Substitutions in a minibinder against a PRC-barrel domain protein

The target is a PRC-barrel domain-containing protein from an Acidobacteriota bacterium.

Target sequence: MELLFGIHVREHGYRIGRFAGVEVERGTQRVRSIFVSADGDMGSHAQTRPIEAVPIDHFAGDIVLRAFTTSVDPPTGEPLLLSRATRLVRSGHQIGRLVGVEVSPDSGALTGVFGRQHWWTRRLRLDGAGLDFSIHGEVRAGASKTRAA

Starting binder sequence: SEEEREAEFFRRIGEANERAIRRFAQRVVRERISAEDFDDAVREFRREMREVFLRVMRETGVELSDEELADMLNPNDMRHSLKQEVKRERRRQ

A model of the two together, with the target as the first chain:
């Protein structure tokens, strides 16, 4: 399931804002919650919606949140924040900025990330396996691209 | 070669878009386009850029699928970039 920043988010049938970011649990690499804002950017007034309490779905290109009262378990480590501010780095070079994420609808697993250099360039996908999140504000694909066949 | 045609396509698109983004931001600041009217301005910009894409596709012989074209004209990524350039333009005042 592709979640692109800036698409509308609905709750109880109403558009409440635009998809601005995700909170990912480091230990499981599962999307724990999403951020919603008026313009689709992480800034003042971004709101958080737990994904495990409100499963993500699609309707007419919008993200649809189901209303639940269930609490989300506390994180088991420092959470990752992924947004348009996140840089994508491959082999030490910035190859773009994050424009979205790929999430398993069944497990909430972060299965990929999407980026682009400029809005007019081809969107690229990096598989979620083997990504390095150790540097704040970056998603790195390292020397793993140089592995022998 | 196909690789050479694509490189030329993206070079021409990039140059046209950089100029268009700067002109858009200068217009927004100059005309004091409100937040209320900004989305309409972005829709107009997108229509103009679609025509630029189609023209450069014809001139270079590059063919994009409808899905590829829609993705490269994604209004949310475009809106974000235009907002950032408007912010830069306001700082230049």
């Amino acid at each position: 399931m592709e979640l692109l920043f800036g698409i509308h988010v609905r709750e109880h049938g109403y558009r409440i804002g635009r998809f601005a970011g995700v909170e990912v649990e480091r230990g499981t690499q599962r999307v724990r919650s999403i951020f919603v804002s008026a313009d689709g950017d992480m800034g003042s007034h971004a709101q958080t919606r737990p994904i495990e309490a409100v499963p993500i779905d699609h309707f007419a290109g919008d993200i649809v949140l189901r209303a639940f009262t269930t609490s989300v378990d506390p994180p088991t480590g420092e959470p990752l924040l992924l947004s348009r501010a996140t840089r994508l780095v491959r082999s030490g070079h910035q190859i773009g900025r994050l424009v979205g994420v790929e999430v398993s609808p069944d497990s909430g697993a972060l299965t990929g990330v999407f980026g682009r250099q400029h809005w007019w360039t081809r969107r690229l996908r990096l598989d979620g396996a083997g990504l390095d999140f150790s540097i704040h504000g970056e998603v790195r694909a390292g020397a793993s691209k140089t592995r022998a066949a | 070669s196909e690789e050479e045609r694509e490189a030329e396509f993206f070079r021409r698109i990039g140059e046209a878009n950089e100029r268009a983004i700067r002109r858009f931001a200068q217009r927004v600041v100059r005309e004091r386009i409100s937040a209320e009217d900004f989305d309409d301005a972005v829709r107009e910009f997108r229509r103009e850029m679609r025509e630029v894409f189609l023209r450069v596709m014809r001139e270079t012989g590059v063919e994009l699928s409808d899905e590829e074209l829609a993705d490269m004209l994604n209004p949310n990524d475009m809106r974000h970039s235009l907002k950032q350039e408007v912010k830069r333009e306001r700082r230049r005042q």

All structures here are computed models, and every binding outcome is a prediction drawn from them, not a measurement.

(1) In the F10L/R79I variant, predicted recognition of the target is poorer than in the reference, the best design so far and initially the starting binder. In helix 1, F10 lies against target R122, whereas the smaller leucine only grazes target W120. In helix 4, isoleucine removes the positive charge of R79 from beside target R18 but makes no lasting contact. Any relief of repulsion apparently fails to offset what is lost.

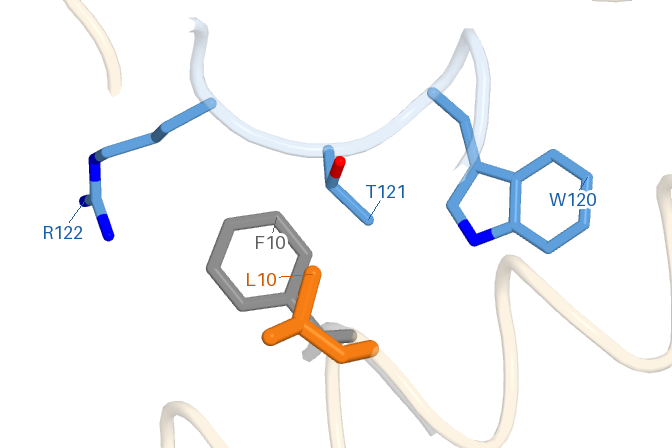
F10L with target W120, T121 and R122, showing the old side chain in gray, the new one in orange and target residues in blue. Throughout, dashed lines are the polar contacts of just the one model drawn; only those that persist from model to model count as bonds in the text.

(2) The net result of N17L/F53Y is essentially unchanged predicted binding, and the reference stands. Leucine in helix 1 rests against target W119 and W120, as asparagine does. In helix 2, tyrosine trades the packing of F53 against target W120 for a hydrogen bond to that residue's backbone, while binder M49 loses contact with target W119. These gains and losses may cancel.

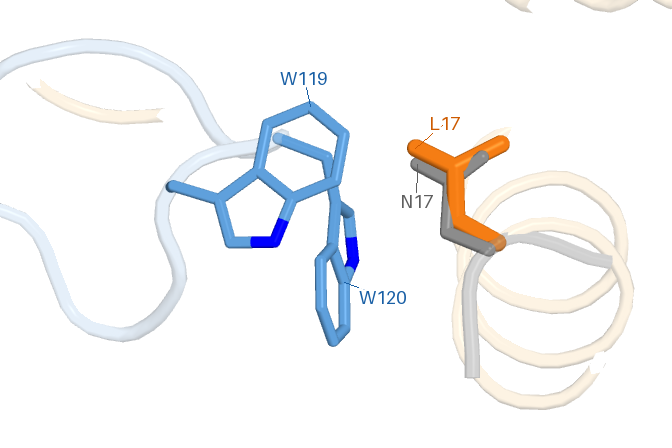
N17L with target W119 and W120.

(3) The modelled interaction between the target and the E18F/H80K variant suffers greatly. In the reference, E18 of helix 1 touches target W120, and H80 of helix 4 hydrogen-bonds to target D41 while lying against target R84. The variant cannot be placed reliably on the target, so its contacts are unknown. Lysine might be repelled by target R84, or phenylalanine might crowd target W120.

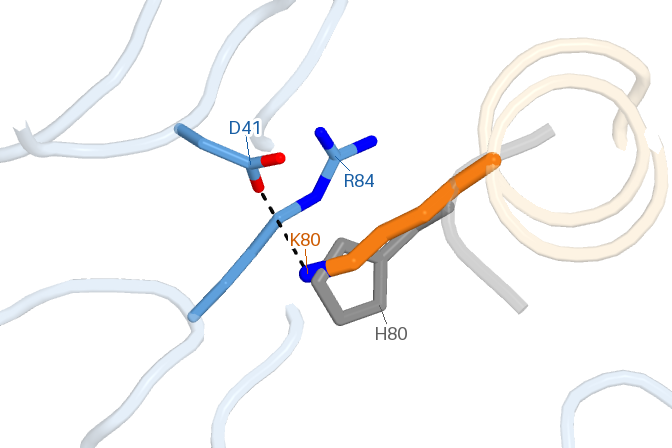
H80K with target D41 and R84.

(4) In the E6L/N17Q/E18M/F45W variant, binding is predicted to be about as strong as in the reference, which is retained. Leucine in helix 1 gives up the salt bridge from E6 to target R122. Q17, M18 and, in helix 2, W45 preserve their predecessors' packing against the target's W119/W120 pair. These positions seem to accept other side chains that cover the rings, and the E6 bridge appears dispensable in this combination.

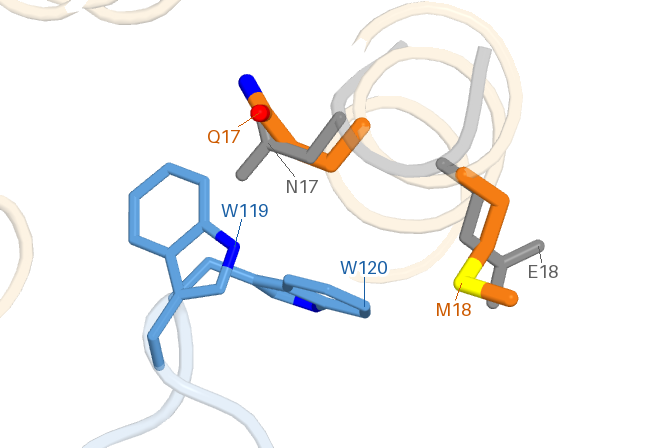
N17Q and E18M with target W119 and W120.

(5) The L73Y/K83E variant looks like a step backward in predicted binding. In the loop before helix 4, tyrosine loses the light contact of L73 with target W119. Within that helix, K83 forms a salt bridge with target D39, which glutamate scarcely reaches. Presenting an acid to an acid is a plausible cause, although the tyrosine may contribute.

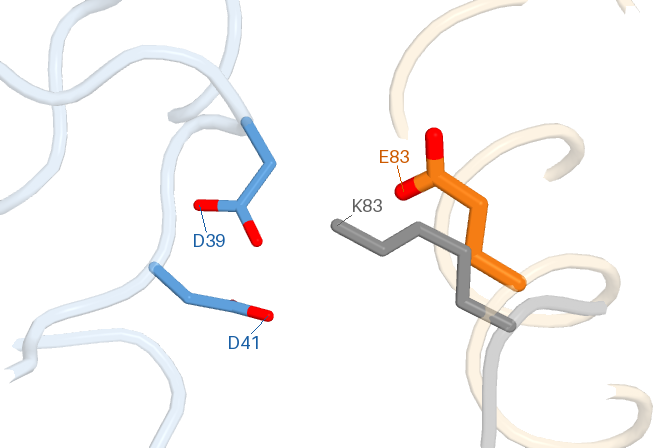
K83E with target D39 and D41.

(6) For the binder carrying N17R/E18T/M49E/F53L, predicted association is disfavored relative to the reference. Arginine still lies against both target tryptophans, but threonine only brushes W120. In helix 2, E49 and L53 no longer hold target W119 and W120, respectively. Binder S81 gains a hydrogen bond to target W119, while binder M72 and D77 lose packing against target R122 and V99. Thinner nonpolar cover around the tryptophans probably accounts for much of the decline.

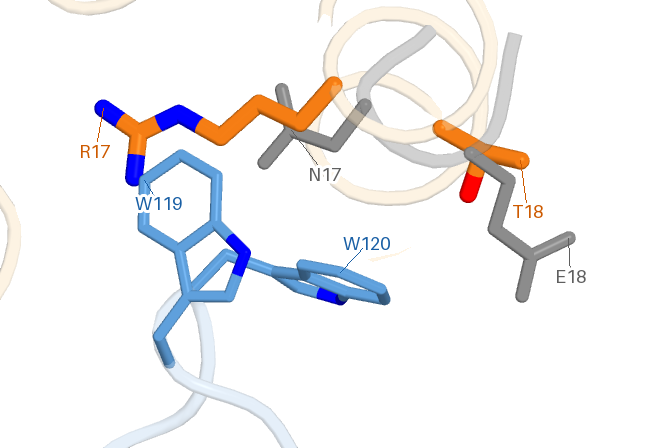
N17R and E18T with target W119 and W120.

(7) In the N17I/N74F/N76D/R79E variant, modelled recognition of the target is poorer. I17 keeps both tryptophan contacts, but neither F74 in the loop nor E79 engages the target. At the start of helix 4, N76 touches target G6, hydrogen-bonds to target R18 and makes a backbone hydrogen bond with target R84. Aspartate lies against target G6 and I7 without those bonds.

Binder P75 gains contact with target W119 as binder M49 loses it, and binder D77 parts from target V99 and R116. The added acids thus find no partner among the nearby arginines, and the lost polar contacts may explain the outcome.

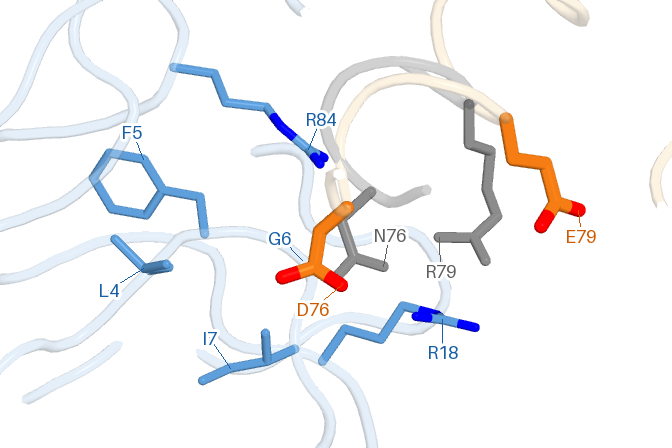
N76D and R79E with target L4, F5, G6, I7, R18 and R84.

(8) The net result of D71E/D77K is much poorer predicted binding. In the reference, D71 of helix 3 forms salt bridges with target R116 and R123, and D77 of helix 4 with target R84 and R116. The variant yields no trustworthy bound arrangement. A positive charge between arginines is the likelier cause, but lengthening the acid at 71 is not tested separately.

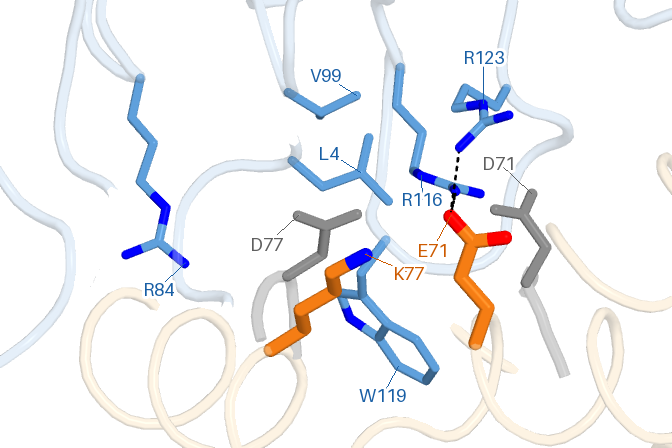
D77K and D71E with target L4, R84, V99, R116, W119 and R123.

(9) The computed interaction between the target and the L64D/D77L variant suffers. In the loop before helix 3, aspartate turns a marginal contact with target R122 into a salt bridge. L77 nestles against target V99, R116 and W119 but cannot pair with the arginines electrostatically. Binder R79 and S81 gain contacts, while binder M49 and M72 lose packing and H80 loses its hydrogen bond to target D41. Together with variant 8, this suggests that position 77 needs its negative charge.

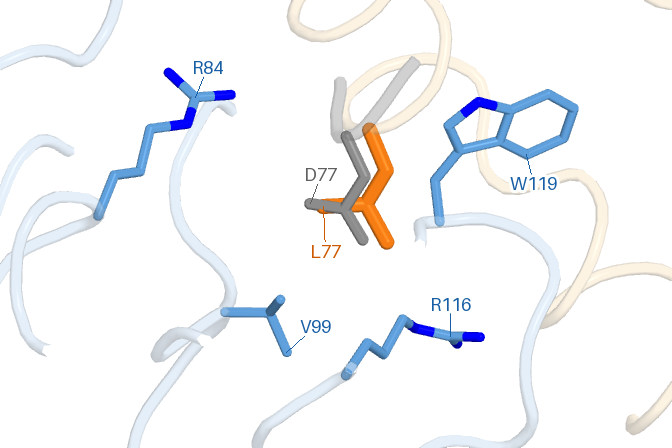
D77L with target R84, V99, R116 and W119.

(10) In the G14F/M49Y variant, binding is predicted to be weaker than in the reference. Phenylalanine in helix 1 reaches target W120, which glycine hardly meets, and tyrosine keeps the contact of M49 with target W119. Binder R79 gains a hydrogen bond to the backbone of target D39, but binder F53 loses target W120. The added bulk may displace existing packing rather than extend it.

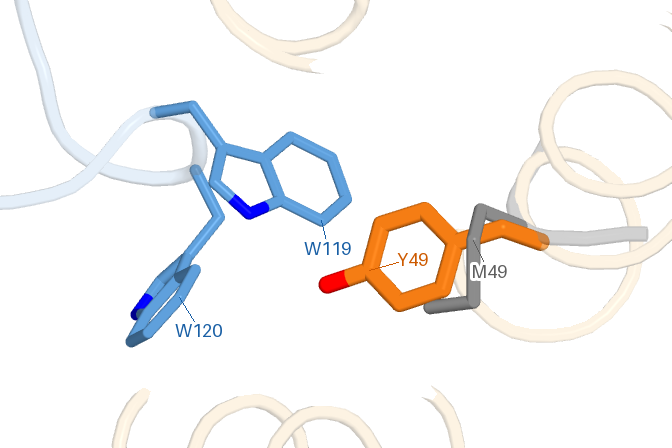
M49Y with target W119 and W120.

(11) The F10W/E18G/L64I/M78Q variant looks like a setback in predicted binding. W10 spreads over target W120, T121 and R122, and binder E68 settles against R122 as binder E6 loses its bridge to it. I64 remains peripheral. Glycine forfeits the contact of E18 with target W120 and may loosen helix 1, while Q78 in helix 4 presents a more polar surface than methionine to target W119. Either could outweigh the broader contact at position 10.

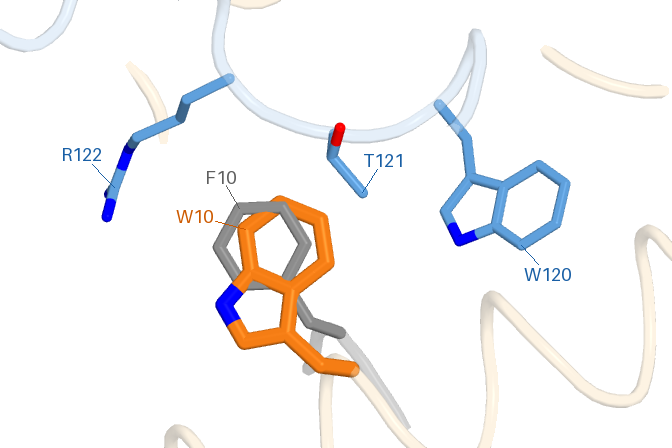
F10W with target W120, T121 and R122.

(12) For the binder carrying D39E/S81A, predicted association is favored over the reference, and this variant becomes the new reference. Binder position 39, in helix 2, makes no persistent target contact with either acid. In helix 4, alanine lies against target W119 as serine does. A methyl group may suit the ring better than a hydroxyl, and both new residues favor helices, but the contacts alone do not explain the gain.

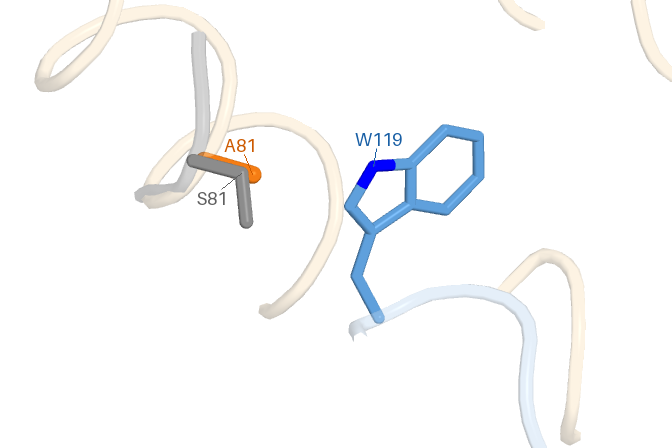
S81A with target W119.

(13) In the N74H/R79K variant, predicted recognition is far poorer than in the new reference. Histidine loses the light contacts of N74 with target L4 and R116, and lysine keeps a positive charge near target R18. Binder N76, though unchanged, loses its hydrogen bonds to target R18 and R84. These bonds also disappear in variant 7, which suggests that the entry to helix 4 is sensitive to local changes.

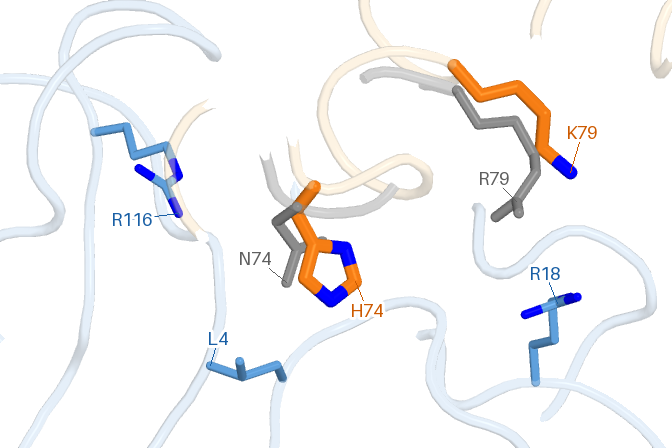
R79K and N74H with target L4, R18 and R116.

(14) The net result of F53I/L64I/M72G/A81G is much poorer predicted binding. M72 in helix 3 spans target W120, T121 and R122, whereas glycine only skims target R116 and W119. I53 and G81 lose target W120 and W119, respectively, I64 drifts from target R122, and binder D77 leaves target V99. The smaller side chains probably strip packing from the tryptophan loop, and the glycines may also destabilize their helices.

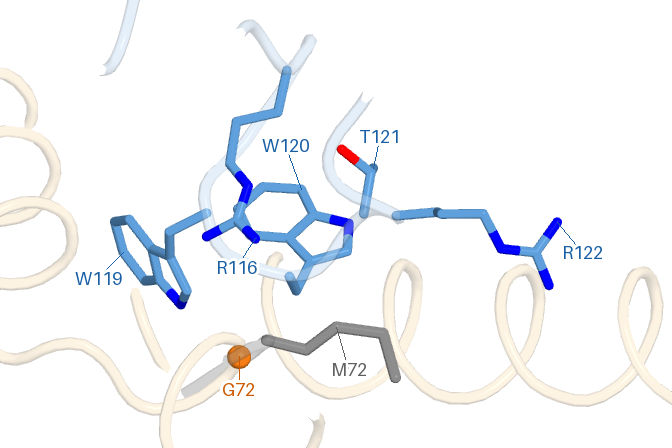
M72G with target R116, W119, W120, T121 and R122.

(15) The predicted interaction between the target and the E3A/F10Q/A20V/R32E variant benefits, and these substitutions are carried forward. Positions 3 and 20 in helix 1 and loop position 32 have no stable target contact before or after. Glutamine exchanges the packing of F10 against target R122 for a hydrogen bond to target W120. Binder N17 gains a hydrogen bond to target W119 and binder L73 closes against that residue, while binder M72 releases target W120. The new hydrogen bonds may underlie the gain, although F10Q is not tested alone.

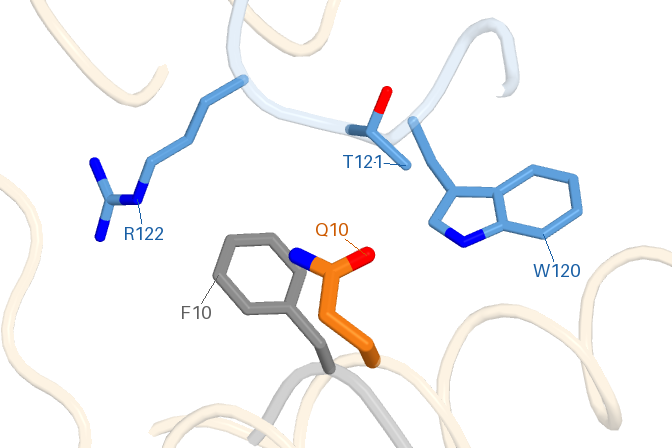
F10Q with target W120, T121 and R122.

Variant 15 is the best design overall. It carries E3A, F10Q, A20V, R32E, D39E and S81A, has a confidently modelled interface, and is predicted to bind far better than the starting binder.

Final binder sequence: SEAEREAEFQRRIGEANERVIRRFAQRVVREEISAEDFEDAVREFRREMREVFLRVMRETGVELSDEELADMLNPNDMRHALKQEVKRERRRQ

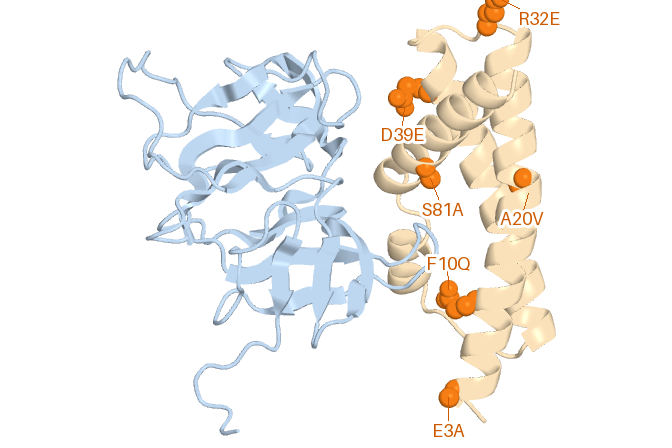
The final complex, with the target in pale blue, the binder in pale orange and side chains that differ from the start as orange spheres.

The predictions favor a binder that encloses target W119 and W120 in a mostly nonpolar pocket, formed here by I13, F45, M49, F53, L73, M78 and a small residue at 81, with M72 against target T121 and R122. Hydrogen-bonding amides at binder positions 10 and 17 suit this pocket, although 17 tolerates alternatives.

Around the pocket, they favor complementary charges: D71 and D77 for target R84, R116 and R123, acids at 68 and, less critically, 6 for target R122, and K83 for target D39 and D41. Binder N76 and H80 supply hydrogen bonds at helix 4. Binder R79 remains despite its proximity to target R18, since every variant replacing it, always alongside other substitutions, is predicted to bind less well.

The changes to avoid, as inferred from these combined substitutions, are removing or reversing the charge at 77, placing an acid at 83, disturbing the region around 74, 76 and 80, and stripping or overfilling the tryptophan pocket.